Mutating an antibody Fv against a HicB family antitoxin

The starting design was an antibody Fv lying across a helix and the neighbouring strands of a bacterial HicB family antitoxin, from a type II toxin-antitoxin system. All structures and binding outcomes here were computed, not measured.

Target: MSMSLKENIQAIIHRGEQQGYVAECLDINVVTQGETLDDVVYNLQEAVALHLEDENLTEFGLIDHPSILIKFELKFDSVPFLK

Starting design: VH: QVQLQQSDAELVKPGASVKISCKASGYSLRILQIHWVKQKPEQGLEWIGYIRVRSGYTKYNEKFKGKATLTADKSSSTAYMQLNSLTSEDSAVYFCKMQYKNYWGQGTTLTVSS VL: DIVMTQSQKFMSTSLGNRVSVTCKASQNVNKILAWFQQKPGQSPKTLIYSASARASGVPDRFTGSGSGTDFTLTINNVQSEDLAEYFCQQDYSPPHTFGGGTKLEIK

Structure prediction before any mutation:
């Protein structure tokens, strides 16, 4: 099977240490932050767009108009297990 | 490639207001967030805030609330910063910038003099 | 506010040497840190963003490293055009504060 170009840039959004959210890309060297989910998504879109501006996307293994696939990490408190 | 072009240097009297512009070109206008930075000689750099040109959404450094007002005209891809009630402490070079890559305006020198 | 500290105000070196400019954050800023170069009378120029991503047109002899609170800008094979002041800035939490700067002199 020949190598195919990726259709998306993967990113993980998780809670920041103090507050807000952090977005980290897996495929390109980009990390950003936002106070709300809307902010961090907006900032992630800006960061990716500017990082890739005037770049040959095939050199990143990407199609011409890739999407951003976002995985959001949530943490759950443990609940005492009753038997 | 992004270019940020700022308005010309200003010489103004104390108590006046000034409006500095920052026009973006050579960039997709879908996402445009312009940050403003103050630099005084020998005092370093201070972040003033940012504006999202398409929505008008702003975020300010608390230190500059009441001093600076950020606005934008999305049809011309231009961000504006108005500085009110000018004093000599406002004399500085003001830059607009975008985060990531090398997207800085050329700077606008403001001199507040009686 | 997050304080960004560049403990070395001045550094002096010779052409071809390697220098490291350091920046410490008072709180964890993840990797959301940028490095700028400013020459006298000019606008700052972005060298590094996201702690280690090199801006377009920046020579590969400039490298950024670090995460959390401790960050380093390393300049290998220093050239005469590297005579400048270097600043860090965090964009992790408003206000987006700058370090005080490090002036590099070349002898």
């Amino acid at each position: 099977m020949s190598m195919s170009l990726k259709e998306n840039i993967q990113a993980i959004i998780h809670r920041g240490e103090q507050q807000g959210y952090v977005a980290e890309c897996l495929d390109i060297n980009v990390v950003t932050q936002g106070e709300t989910l809307d902010d961090v998504v907006y900032n992630l879109q800006e960061a990716v767009a500017l990082h890739l501006e005037d770049e040959n996307l095939t050199e990143f293994g990407l199609i011409d108009h890739p999407s951003i696939l976002i995985k959001f990490e949530l943490k759950f408190d443990s609940v005492p297990f009753l038997k | 490639q992004v270019q940020l072009q700022q308005s010309d240097a200003e010489l103004v009297k104390p108590g006046a207001s000034v409006k500095i512009s920052c026009k973006a070109s050579g960039y997709s206008l879908r996402i445009l967030q312009i940050h403003w930075v103050k630099q005084k000689p020998e005092q370093g750099l201070e972040w003033i805030g940012y504006i999202r040109v398409r929505s008008g959404y702003t975020k300010y450094n608390e230190k500059f609330k009441g001093k600076a007002t950020l606005t934008a005209d999305k049809s011309s891809s231009t961000a504006y910063m108005q500085l009110n009630s000018l004093t000599s402490e406002d004399s500085a070079v003001y830059f607009c910038k975008m985060q990531y890559k090398n997207y800085w305006g050329q700077g606008t020198t403001l001199t507040v003099s009686s | 506010d997050i304080v960004m500290t560049q403990s070395q105000k001045f550094m002096s070196t010779s052409l071809g040497n390697r220098v490291s400019v350091t920046c410490k954050a008072s709180q964890n800023v993840n990797k959301i840190l940028a490095w700028f170069q400013q020459k006298p009378g000019q606008s700052p120029k972005t060298l590094i963003y996201s702690a280690s991503a090199r801006a377009s047109g920046v020579p590969d002899r400039f490298t950024g490293s670090g995460s959390g609170t401790d960050f380093t800008l390393t300049i290998n094979n220093v050239q005469s055009e590297d005579l400048a002041e270097y600043f860090c800035q965090q964009d992790y939490s408003p206000p987006h504060t700058f370090g005080g700067g490090t002036k590099l002199e070349i002898k």

Numbering runs sequentially along each chain; binder residues are marked heavy or light, and unmarked residues belong to the target. The heavy chain covered the helix, with heavy R52 pairing with D39, heavy I31 against Y42, Q45 and E46, and heavy Y100 reaching from A47 and L50 to T32 on a strand. The light chain lay along N29 to Q33 and met the loop at E17. Each variant was built on the best design so far, the parent sequence, and only improvements were carried forward.

1. Following heavy L32E and heavy R52K, the predicted complex was far less stable. Heavy R52 had formed a salt bridge with D39 and rested on Y42, which heavy L32 only grazed. Lysine keeps the charge but lacks arginine's flat guanidinium group, which may have mattered, though the variant gave no reliable pose to inspect.

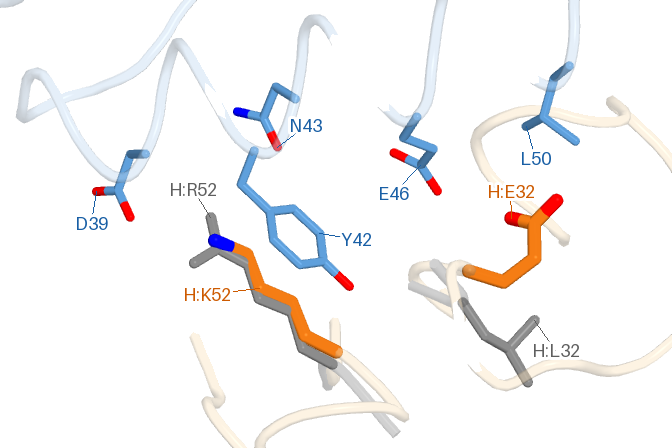
Heavy R52K and L32E laid onto the parent pose near D39, Y42 and E46, with old side chains gray, new ones orange and target residues blue. Throughout, dashed lines are the polar contacts of just the one model drawn; some don't hold up in repeat predictions, and the text doesn't count them.

2. With heavy R52V and heavy K101Y, the Fv was predicted to rank far below the parent sequence, and its placement became uncertain. Valine cannot pair with D39, and tyrosine removed the amine with which heavy K101 probably bonded to the backbone of L50 and E53 at the helix end.

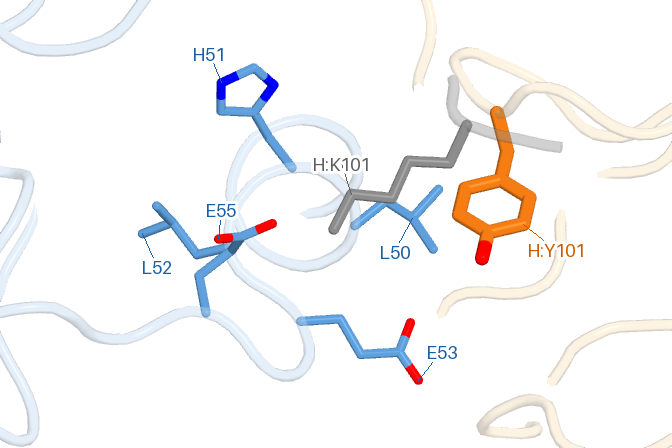
Heavy K101Y near L50, H51 and E53.

3. Heavy R52K with light S50R meant much poorer predicted binding and no dependable pose. Light S50 had sat against V30 and hydrogen-bonded to the V31 backbone, where arginine may be too bulky. Losing heavy R52 could equally have been responsible.

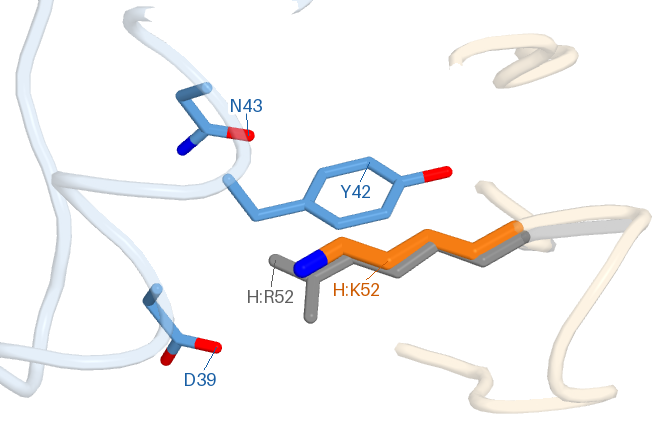
Heavy R52K laid onto the parent pose beside D39, Y42 and N43.

4. For heavy I31F, heavy Q33N and light D91Y, predicted affinity improved greatly. Heavy F31 met Y42, Q45 and E46 as isoleucine had, presumably with a broader surface. Heavy Q33 had leaned on Y42, whereas the shorter asparagine hydrogen-bonded to N43 and E46. Light Y91 gained a bond from its backbone to Q33 and removed a negative charge facing an acidic target. All three mutations were carried forward, their separate contributions unknown.

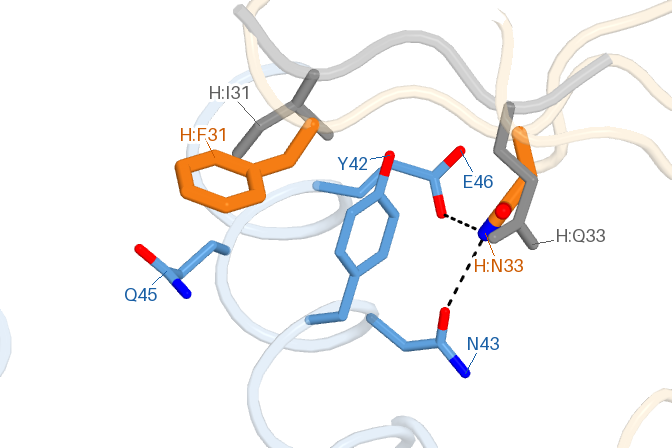
Heavy I31F and Q33N beside Y42, N43, Q45 and E46.

5. When heavy R30Q, light S50N and light Y92E were introduced, modelled binding weakened sharply, leaving no trustworthy pose. Light Y92 had covered V22 and bonded to the backbone of E17 and Q19, a setting likely unsuited to glutamate. Light N50 may also have disturbed the close fit at V31, while heavy R30 had hardly touched the target.

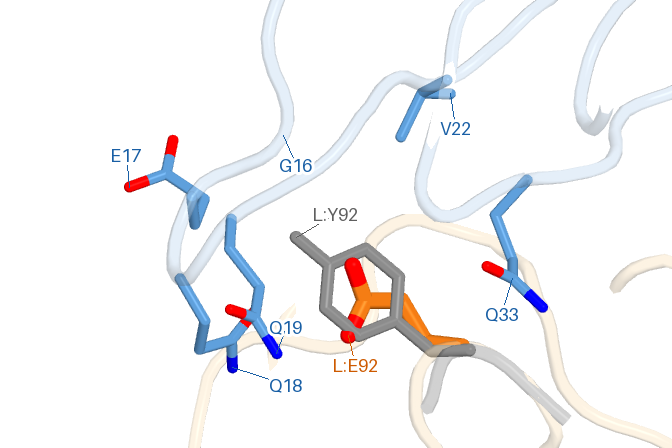
Light Y92E near E17, Q19, V22 and Q33.

6. Heavy Y27R and light N30Y were predicted to leave the Fv binding more tightly. Heavy R27 exchanged tyrosine's contact with E53 for a salt bridge to D54, complementing this acidic loop. Light N30 had only skimmed the strands, but tyrosine lay on H14, G16 and V22 and bonded to the E17 backbone. Either could explain the gain, and both entered the parent sequence.

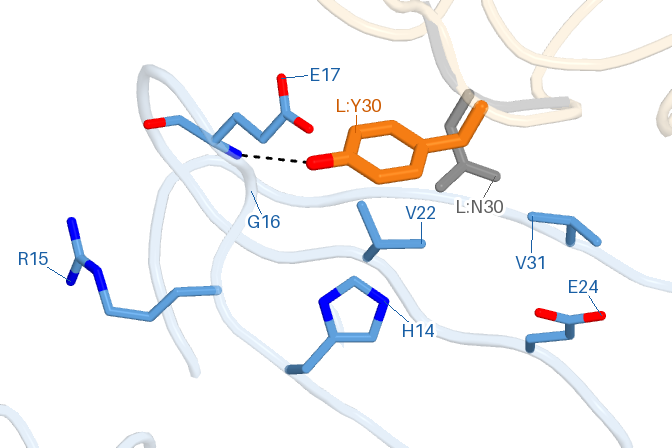
Light N30Y near H14, G16, E17 and V22.

7. Following heavy R27Y, heavy F31Y and light I32L, the computed complex was less stable. Heavy Y27 returned to E53, giving up the D54 salt bridge. Heavy Y31 added a hydrogen bond to Q45 and light L32 kept isoleucine's partners, but light Y91 lost its bond to Q33. The added bond apparently did not cover the losses.

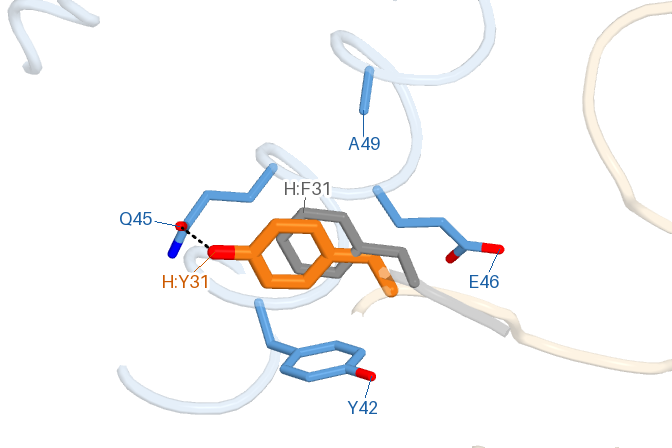
Heavy F31Y beside Y42, Q45, E46 and A49.

8. With heavy F31L, heavy Y100M and light S50Y, the Fv fell far below the parent sequence in predicted binding. Two aromatic rings left the helix, methionine could not replace the hydroxyl bond to T32, and a large ring replaced serine beside V31. Without a credible pose, the cause stayed open.

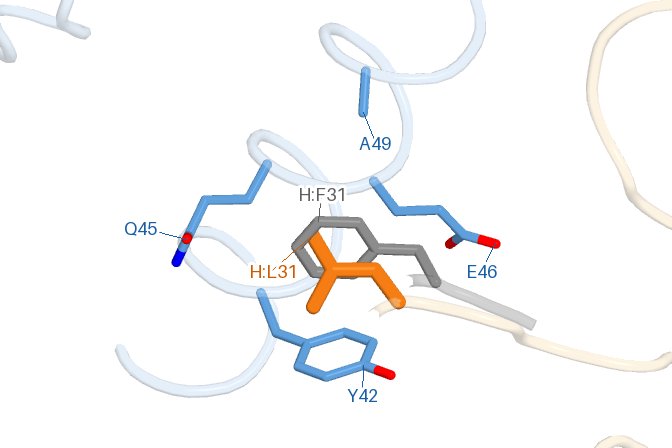
Heavy F31L beside Y42, Q45, E46 and A49.

9. The result of light Q27H, I32F and Y92T was much poorer predicted binding. Light H27 lost glutamine's bond to Q18, and light T92 gave up V22 and the Q19 backbone, suggesting a looser hold on that loop. Light F32 kept the same four neighbours, though its bulk may have fitted them less well.

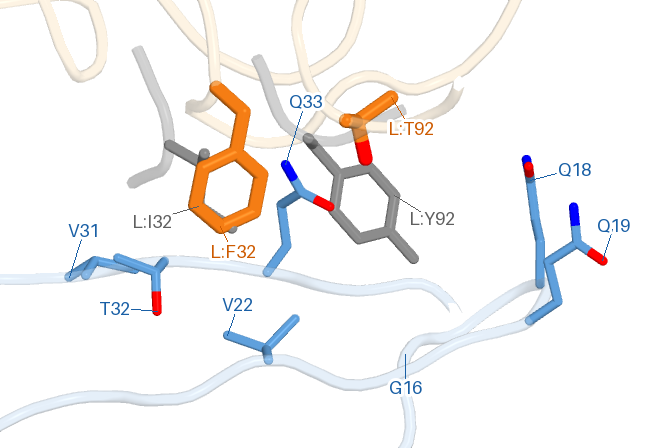
Light I32F and Y92T near Q19, V22, V31 and Q33.

10. For heavy Y100D, light I32G and light Y92R, expected affinity dropped steeply, and no clear pose emerged. The original side chains had covered A47, L50, V22 and V31. Two charges and a glycine were probably poor partners for those hydrophobic surfaces.

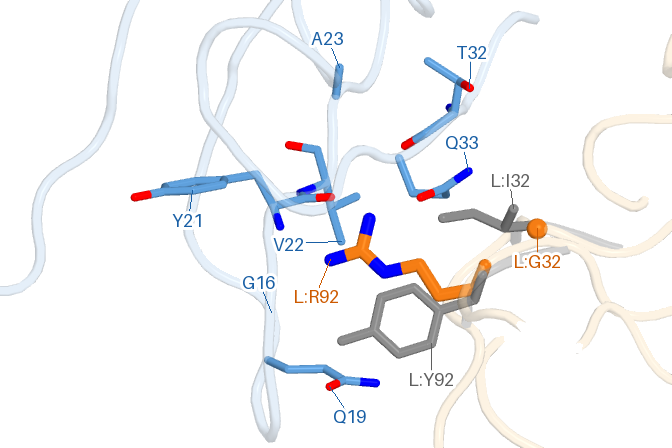
Light Y92R and I32G laid onto the parent pose near Q19, V22, T32 and Q33.

11. When heavy Y100I, light Q27H and light Y91S were introduced, predicted binding weakened. Heavy I100 still touched A47 and L50 and reached H51, but lost the bond to T32. Light H27 met Q18 without bonding, and light S91 lacked the backbone bond to Q33. Hydrophobic contact seemingly could not replace these polar links.

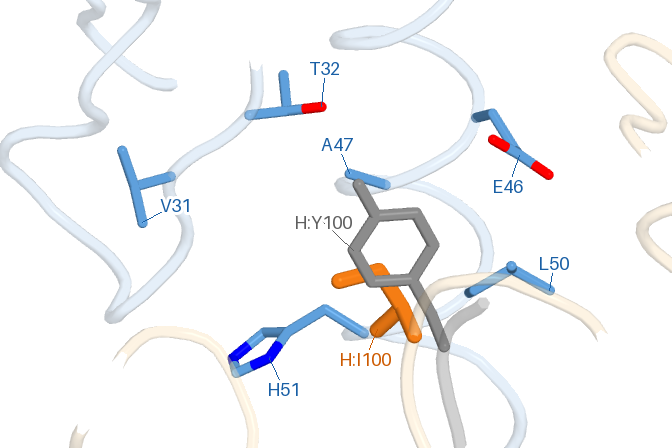
Heavy Y100I among T32, A47, L50 and H51.

12. Heavy F31T and light S50Y were expected to leave the Fv binding far less tightly. The small heavy T31 kept Y42 and E46 but no longer reached Q45 or A49. Light Y50 spread over N29 to V31 but lost serine's bond to the V31 backbone, plausibly a poor exchange.

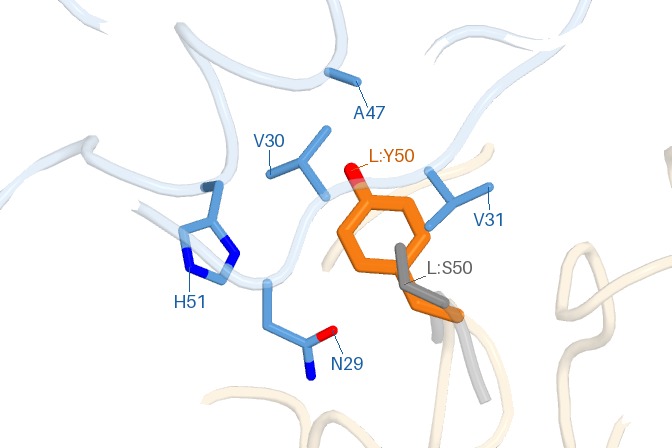
Light S50Y beside N29, V30 and V31.

13. Following heavy R27Y, L29S and R54H, the modelled complex was less stable. Heavy Y27 settled on L50, and D54 lost both its salt bridge and its bond to heavy Q1. That was the likeliest cause, since heavy positions 29 and 54 made no lasting target contact before or after, though indirect effects remained possible.

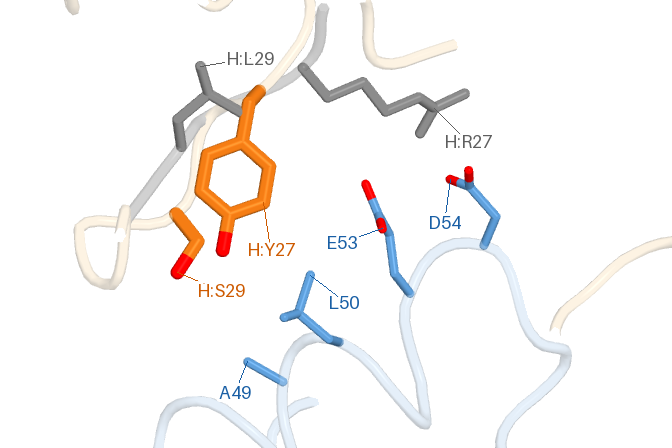
Heavy R27Y and L29S near L50, E53 and D54.

14. With light I32F and light Y91F, the Fv was predicted to rank far below the parent sequence. Light F32 retained V22 and V31 to Q33, light F91 lost the backbone bond to Q33, and heavy N33 parted from Y42. Other hydrogen bonds formed, however, so the contacts did not readily explain so large a drop.

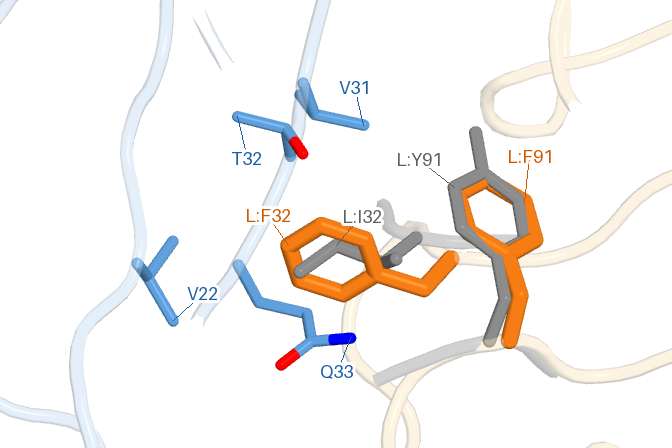
Light I32F and Y91F beside V22, V31, T32 and Q33.

15. Heavy Y103S with light K31R left predicted binding about the same. Heavy S103 lost tyrosine's bond to E53, but heavy K101 formed a salt bridge there, and light R31 added a bond to N29 while staying on V31. Gains and losses may have cancelled, and the parent sequence was kept.

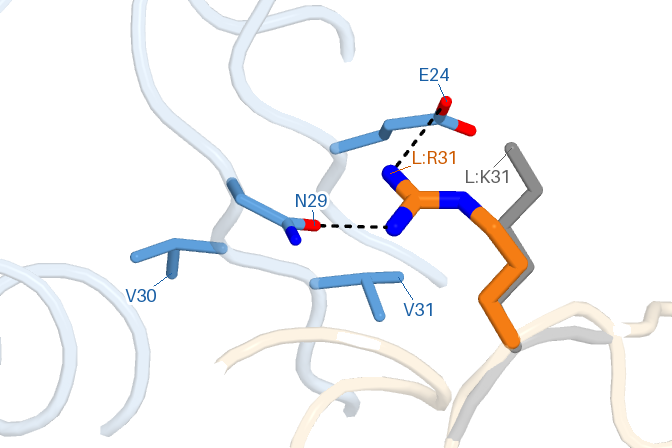
Light K31R near E24, N29 and V31.

16. For heavy R27Y, F31H and Y100V, computed affinity diminished. Heavy Y27 again forfeited the D54 salt bridge, and heavy V100 kept A47 and L50 without bonding to T32. Heavy H31 gained a bond to Q45 but lost A49, so this added polar contact again appeared insufficient.

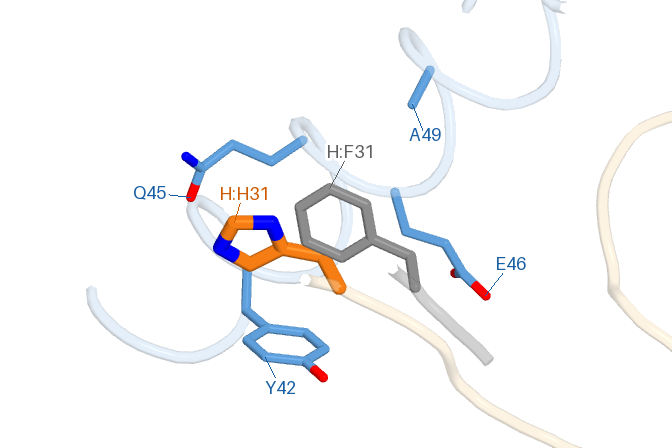
Heavy F31H beside Y42, Q45, E46 and A49.

17. When heavy Y103R, light Y30D and light S52T were introduced, modelled binding weakened. Light D30 kept only V22, losing H14, G16 and the E17 backbone, while light T52 still bonded to N29. Heavy R103 lost the bond to E53, but variant 15 had tolerated that loss, which pointed tentatively to the missing light Y30 ring.

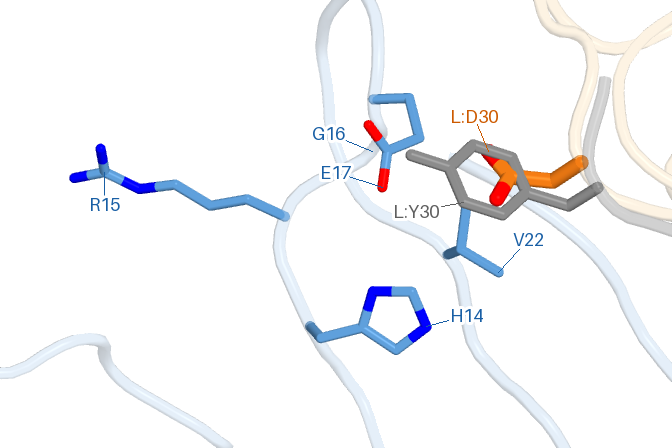
Light Y30D near H14, G16, E17 and V22.

The best design was variant 6, predicted to bind far better than the start. It carried heavy Y27R, I31F and Q33N with light N30Y and D91Y.

Final design: VH: QVQLQQSDAELVKPGASVKISCKASGRSLRFLNIHWVKQKPEQGLEWIGYIRVRSGYTKYNEKFKGKATLTADKSSSTAYMQLNSLTSEDSAVYFCKMQYKNYWGQGTTLTVSS VL: DIVMTQSQKFMSTSLGNRVSVTCKASQNVYKILAWFQQKPGQSPKTLIYSASARASGVPDRFTGSGSGTDFTLTINNVQSEDLAEYFCQQYYSPPHTFGGGTKLEIK

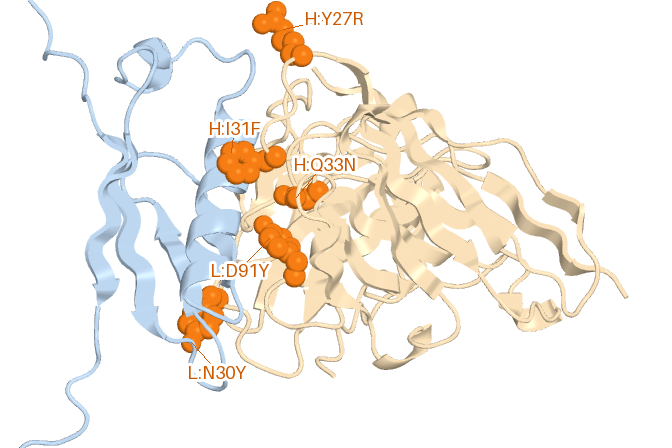
The final complex, with the target pale blue, the binder pale orange and side chains that differ from the start as orange spheres.

Because mutations always came in groups, the preferences at single positions are inferences. Along the helix, the predictions favored phenylalanine at heavy 31, a short amide at heavy 33, and tyrosine at heavy 100 to cover A47 and L50 while bonding to T32. At the helix's acidic ends they favored positive charge, with heavy R52 at D39, heavy R27 at D54 and heavy K101 at E55. Across the strands and adjoining loop, they favored tyrosines at light 30, 91 and 92, isoleucine at light 32 and a small hydrogen-bonding serine at light 50. They argued against replacing either arginine, enlarging light 32 or 50, or trading these aromatic rings for small or charged side chains.